# Side-chain replacements in a minibinder against a nucleotidyltransferase domain

The target was a nucleotidyltransferase domain-containing protein. Its binding site comprised one face of a helix, the loop leading into it and a neighboring strand.

Target sequence: MGTWETIRKIYEKKREEREELRRRMIRKVLKALDRLSENVEFEEAVIFGSIVKPFCFTELSDVDVAFKGLERDKLFYAAAFLSDEIGRDVDVVELESIRFADRITREGLRWRRGSSC

Starting binder: DEKEIKYAVKRIIRKIERLVEEVDPRDRDFFKNAIKMVKDLLGKGNLRMAFRIARYILKYLQKFIFRKFRQ

Co-folded model of the target and the binder:
Amino acid sequence: MGTWETIRKIYEKKREEREELRRRMIRKVLKALDRLSENVEFEEAVIFGSIVKPFCFTELSDVDVAFKGLERDKLFYAAAFLSDEIGRDVDVVELESIRFADRITREGLRWRRGSSC
Amino acid sequence: DEKEIKYAVKRIIRKIERLVEEVDPRDRDFFKNAIKMVKDLLGKGNLRMAFRIARYILKYLQKFIFRKFRQ
Repeated sequence: MGTWETIRKIYEKKREEREELRRRMIRKVLKALDRLSENVEFEEAVIFGSIVKPFCFTELSDVDVAFKGLERDKLFYAAAFLSDEIGRDVDVVELESIRFADRITREGLRWRRGSSC
Repeated sequence: DEKEIKYAVKRIIRKIERLVEEVDPRDRDFFKNAIKMVKDLLGKGNLRMAFRIARYILKYLQKFIFRKFRQ
């Protein structure tokens, strides 16, 4: 039924479901970064892109992670490890190699190293 | 099933090796070391990670070559 009331309820439910997905995925990524840090050295990790923007993350969105101080020969392992841990593709960039690194650091969600390592 | 995954990984490695020929010689060692990691994982039987890493290397390499042709 195409009543405006019905359409509005579907929109609002979908919007809430996306926010729940976004928050849950952030927690998964932070846990995956904790586990990665047990075997791979890096100075910083920042989650960025649609996942850190309210109402911008969907079931089709990729996850973006930026590293500082990650050894280049660990880049492919890190991307594959995170993708495996969270169950979707993770795009990895090196903060040292991108021109908008300051924006990512300022606007992104910074991972804080766990104490158990 | 394991034979199919091994075959898929080896096929991806061959694609990567062909594309590395198009990369500047100074960058080739980076990709050759990545290929070595995949082959080591295959030898250890870690087929899942070997497959995931091989696919990511291929994706990354294709973008890397594209950036080199930007003017």

The binder's second and third helices faced the target's loop (R72 to K74), helix (L75 to D84) and strand (V90 to V92). Every structure and effect described here came from computational prediction, and none was measured. Each candidate was built on and compared with the parent, the best design up to that point.

## R52H and Y60W

Binder R52 formed a salt bridge with target D84, and binder Y60 rested on target L75 and F76. Replacing both made predicted binding much worse. No reliable complex emerged, so neither replacement could be blamed individually.

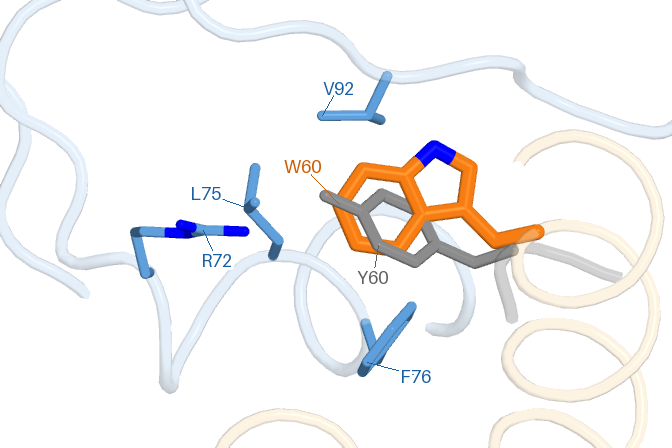
Y60W near target L75 and F76, with the old side chain in gray, the new one in orange and target residues in blue. Dashes in these pictures mark polar contacts in a single prediction; some don't hold up in repeat predictions, and the text doesn't count them.

## R48F

Binder R48 also paired with target D84. For the R48F variant, predicted affinity declined. Its placement was uncertain, but phenylalanine cannot balance a carboxylate's charge, which may explain the loss.

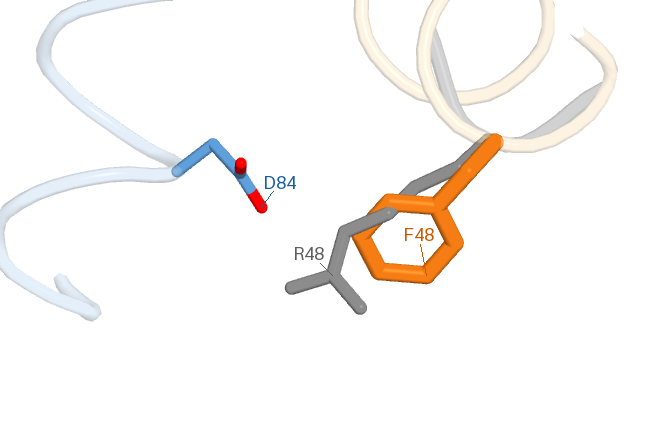
R48F beside target D84.

## R52L and Y60N

These replacements removed binder R52's salt bridge to target D84 and binder Y60's ring from target L75 and F76. With both in place, the modelled binder engaged the target less well than the parent did. No dependable structure resulted, though asparagine seems a poor match for those hydrophobic neighbors.

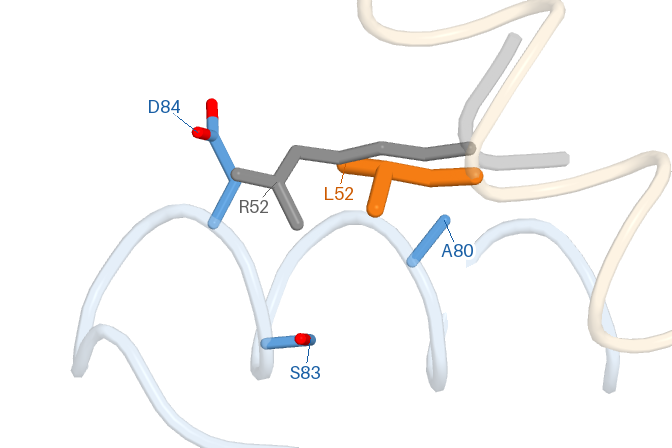
R52L near target A80, S83 and D84.

## I53F and K59N

Binder I53 lay against target Y77 and A80, while binder K59 made a salt bridge with target D91. Predicted binding worsened sharply, and the binding mode was unresolved. Crowding by phenylalanine, the lost charge pair or both could have been responsible.

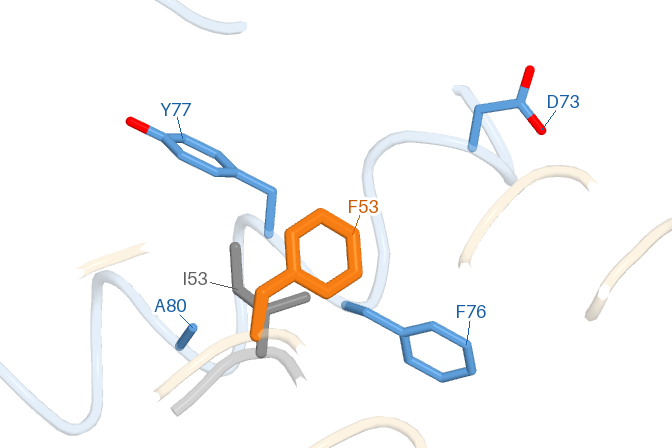
I53F near target F76, Y77 and A80.

## R48Y

Tyrosine replaced binder R48, a charged partner of target D84. This variant's computed affinity fell, with no trustworthy placement. Adding a hydroxyl to the ring apparently could not substitute for the positive charge.

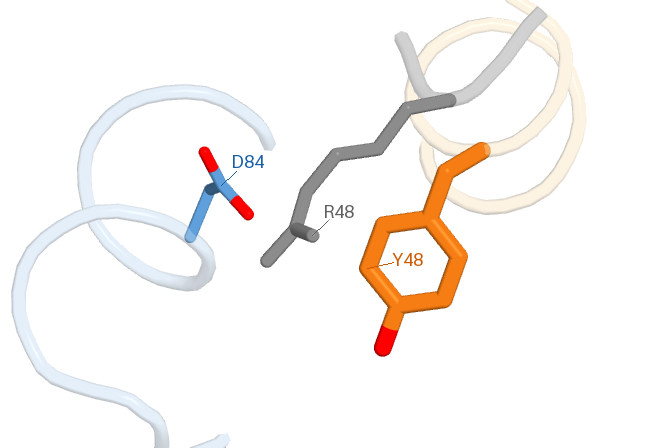
R48Y beside target D84.

## I57M and Y60D

Binder I57 and Y60 both touched target F76, and Y60 also reached L75. The candidate was predicted to engage the target far less well than the parent. Its structure was uncertain, but a carboxylate against this hydrophobic patch was a plausible liability.

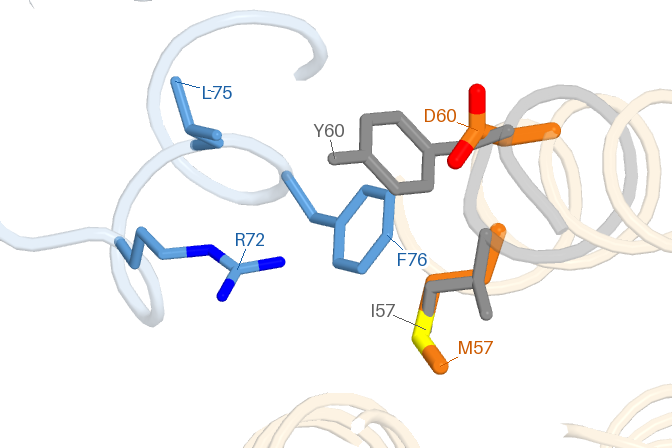
I57M and Y60D near target L75 and F76.

## I53S

Serine alone replaced binder I53, which sat against target Y77 and A80. Predicted binding improved, and this candidate became the parent.

S53 only grazed target F76 and A80. Elsewhere, binder M37 reached target F76, and binder R52 gained contact with target A80 and a hydrogen bond to S83. The smaller side chain probably let its neighbors settle closer.

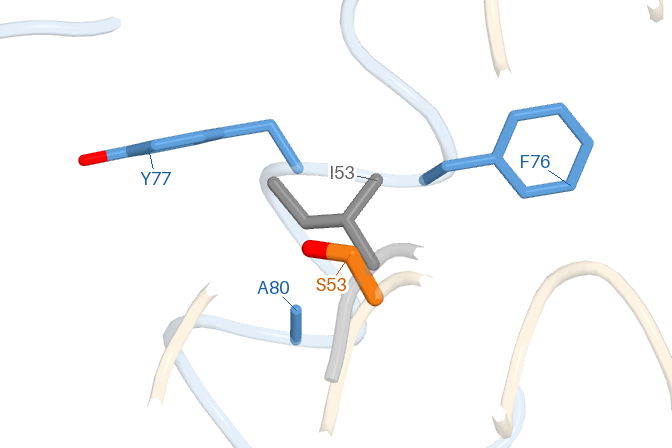
I53S facing target F76, Y77 and A80.

## Y56F

Binder Y56 touched target F76 and A79 and hydrogen-bonded to the backbone of V92. For the Y56F variant, predicted affinity held roughly steady, and the parent was kept.

F56 retained the ring contacts and also lay against target D91 and V92. The backbone hydrogen bond disappeared, as did the bond from binder R52 to target S83. The extra packing may have offset these losses.

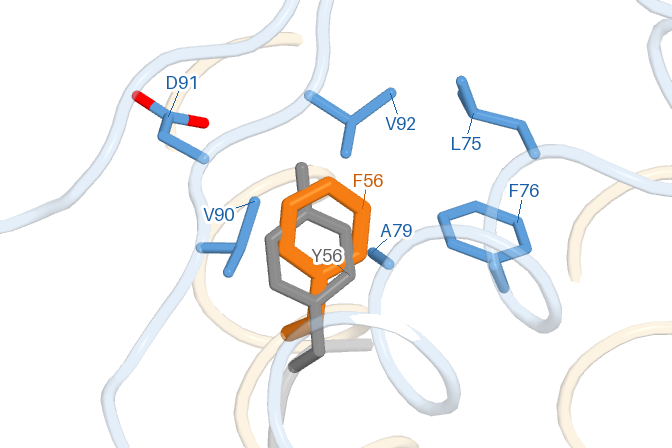
Y56F among target F76, A79, D91 and V92.

## A34N and I57A

Binder A34 and I57 both contacted target F76. With asparagine and alanine in their places, the modelled binder engaged the target better than before and became the parent.

N34 hydrogen-bonded to the backbone of target R72, L75 and F76 and touched D73 and F76, while A57 still met F76. Binder F30 gained target L75, binder N33 gained target D73, and binder M37 moved from target F76 to K74. Binder R52 lost target S83.

An amide can both donate and accept hydrogen bonds, which suits exposed backbone. Alanine may have made room for this arrangement, but the replacements were never tested separately.

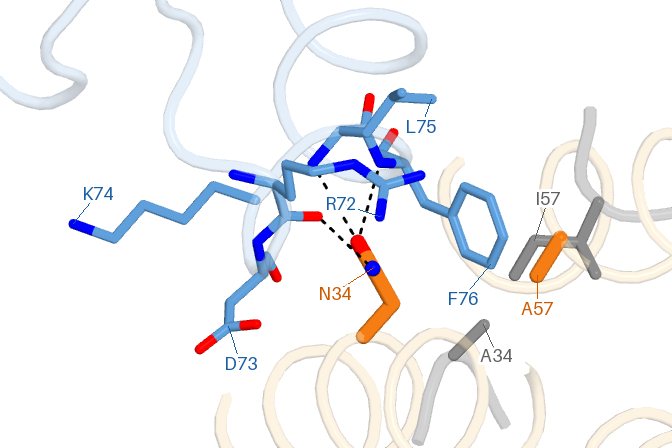
A34N and I57A beside target residues R72 through F76.

## M37Y and M49L

Binder M37 lay on target K74 and Y77, and binder M49 spanned target Y77, A80, F81 and D84. Predicted binding improved, and both replacements were carried forward.

Y37 and L49 touched the same residues as their predecessors, so the contacts did not explain the gain. Exchanging flexible methionines for less flexible side chains may have given a better-defined fit.

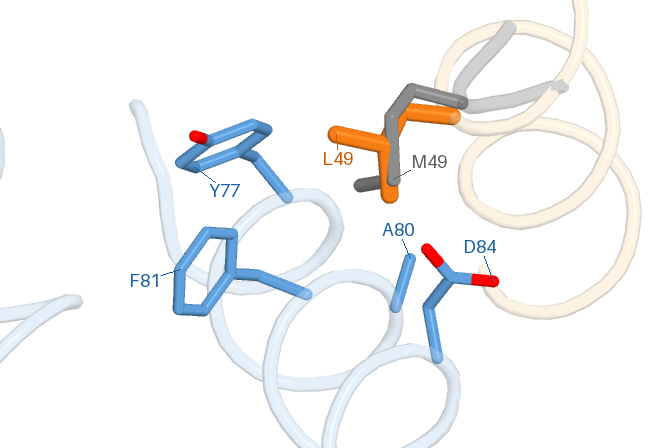
M49L against target Y77, A80, F81 and D84.

## Y37W and S53V

Binder Y37 rested on target K74 and Y77, while binder S53 brushed target F76, Y77 and A80. This variant's predicted affinity declined.

W37 kept target K74 and hydrogen-bonded to the backbone of D73, but left Y77. V53 pressed on target F76, Y77 and A80, while binder L49 lost target F81 and D84. The added bulk may have lifted L49 away, though either replacement could have contributed.

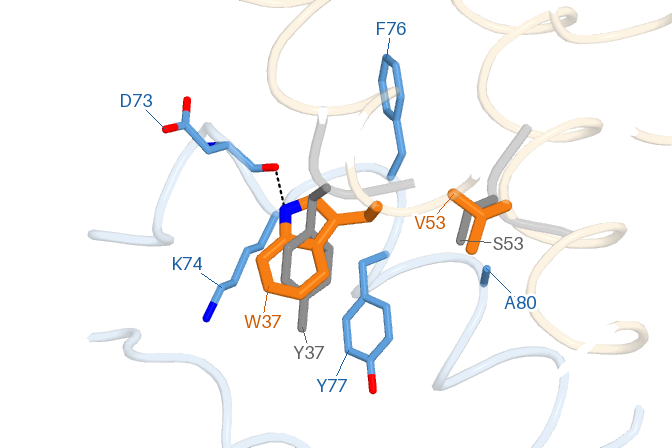
Y37W and S53V near target D73, K74, F76, Y77 and A80.

## N34Q and S53V

Binder N34 bonded to the backbone of target R72, L75 and F76, and binder S53 skimmed the target helix. With both enlarged, modelled engagement was far poorer than the parent's, and no credible complex formed. Glutamine's extra carbon may have misplaced the amide, with valine adding crowding.

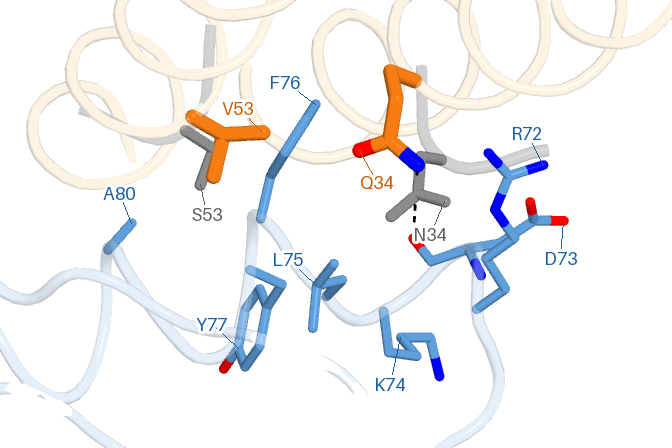
N34Q and S53V along target R72 to Y77 and A80.

## F30K and R48L

Binder F30 covered target R72, L75 and F76, and binder R48 paired with target D84. Predicted binding deteriorated greatly, leaving the placement uncertain. Lysine would trade ring packing for a like charge near target R72, and leucine would forfeit the salt bridge. Either could have hurt.

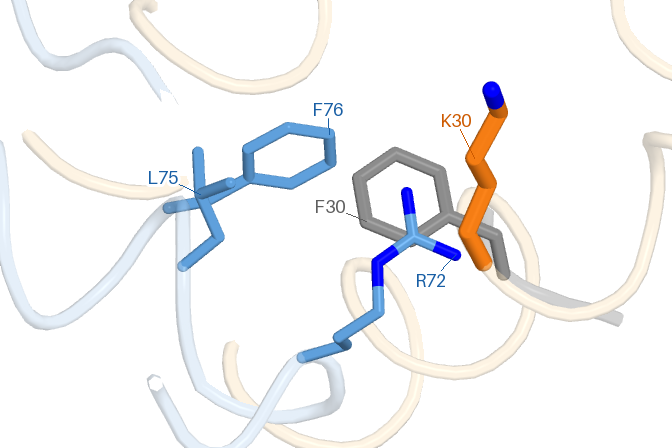
F30K near target R72, L75 and F76, overlaid on the parent's pose.

## N34Y

Tyrosine alone replaced binder N34, the partner of the target backbone at R72, L75 and F76. The variant's computed affinity dropped steeply, and no reliable structure was found. A large ring probably could neither fit there nor reproduce the amide's hydrogen bonds.

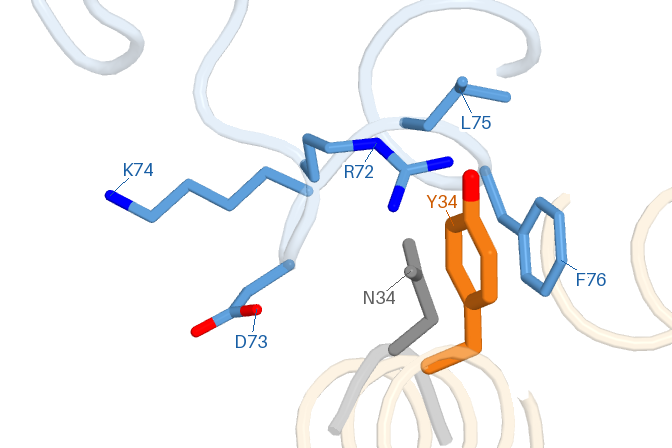
N34Y beside target R72 through F76, overlaid on the parent's pose.

## S53E and Y60Q

Binder S53 lightly met target F76, Y77 and A80, and binder Y60 rested on target F76. The candidate was predicted to engage the target much less well than the parent, with no settled binding mode. Burying a charge at 53 and losing the ring at 60 were both plausible causes.

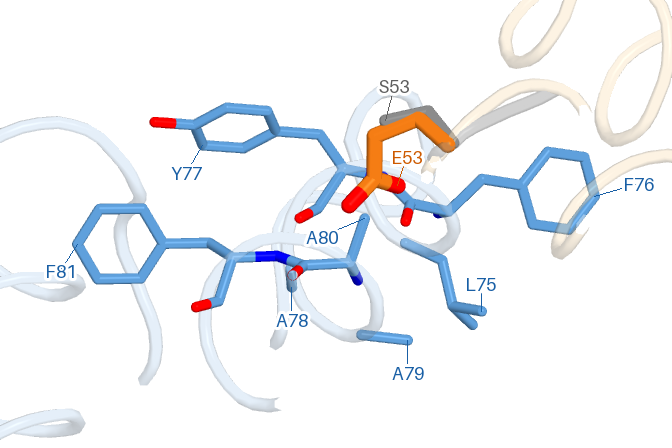
S53E facing target L75 through F81, overlaid on the parent's pose.

## R52L

Binder R52 touched target A80 and formed a salt bridge with D84. With leucine as the only replacement, predicted binding improved, and the candidate became the parent.

L52 lay against target D84 without the salt bridge or the A80 contact, and binder L49 lost target D84. These contacts did not explain the gain, though binder R48 may have sufficed as D84's charged partner. The result suggested that Y60N had caused the earlier R52L candidate's decline, although the parent had changed since then.

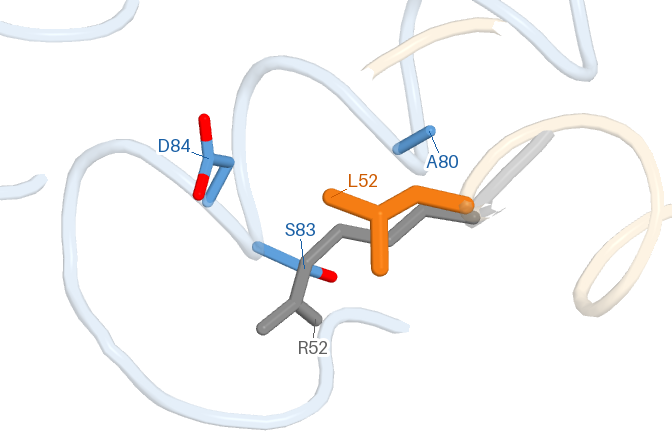
R52L beside target A80, S83 and D84.

## The final design

The best design carried A34N, M37Y, M49L, R52L, I53S and I57A. It was predicted to bind far better than the starting binder, through a confidently modelled interface.

Final binder: DEKEIKYAVKRIIRKIERLVEEVDPRDRDFFKNNIKYVKDLLGKGNLRLAFLSARYALKYLQKFIFRKFRQ

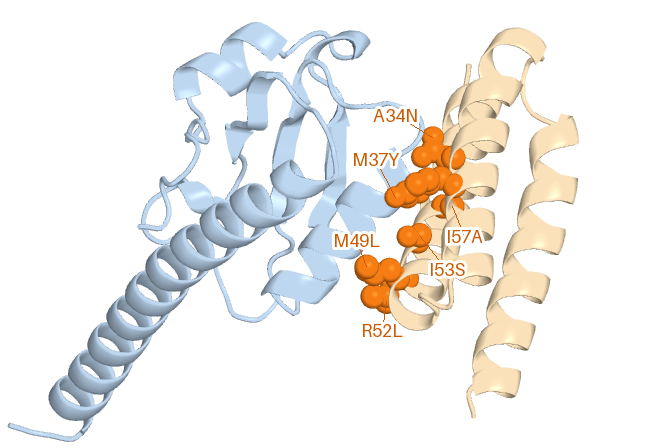
The final complex, with the target in pale blue, the binder in pale orange and side chains that differ from the start as orange spheres.

## What the predictions favor at this site

The predictions favored surrounding target F76 with aromatic side chains at binder positions 30, 31, 56 and 60. Tyrosine and phenylalanine served about equally at 56. Every candidate that altered Y60 fared worse, though each carried a second replacement.

Binder position 34 favored asparagine, whose short amide reached the target backbone. Target Y77 was covered by binder Y37, L41 and L49. At target D84, the predictions favored arginine at binder position 48, with leucine preferred to a second arginine at 52.

Small side chains suited the middle of the interface, with serine at binder position 53 and, on less direct evidence, alanine at 57. The predictions argued against larger residues than asparagine at 34 and uncharged ones at 48. They also discouraged bulk or charge at 53 and, more tentatively, charged or amide side chains in place of the rings around target F76.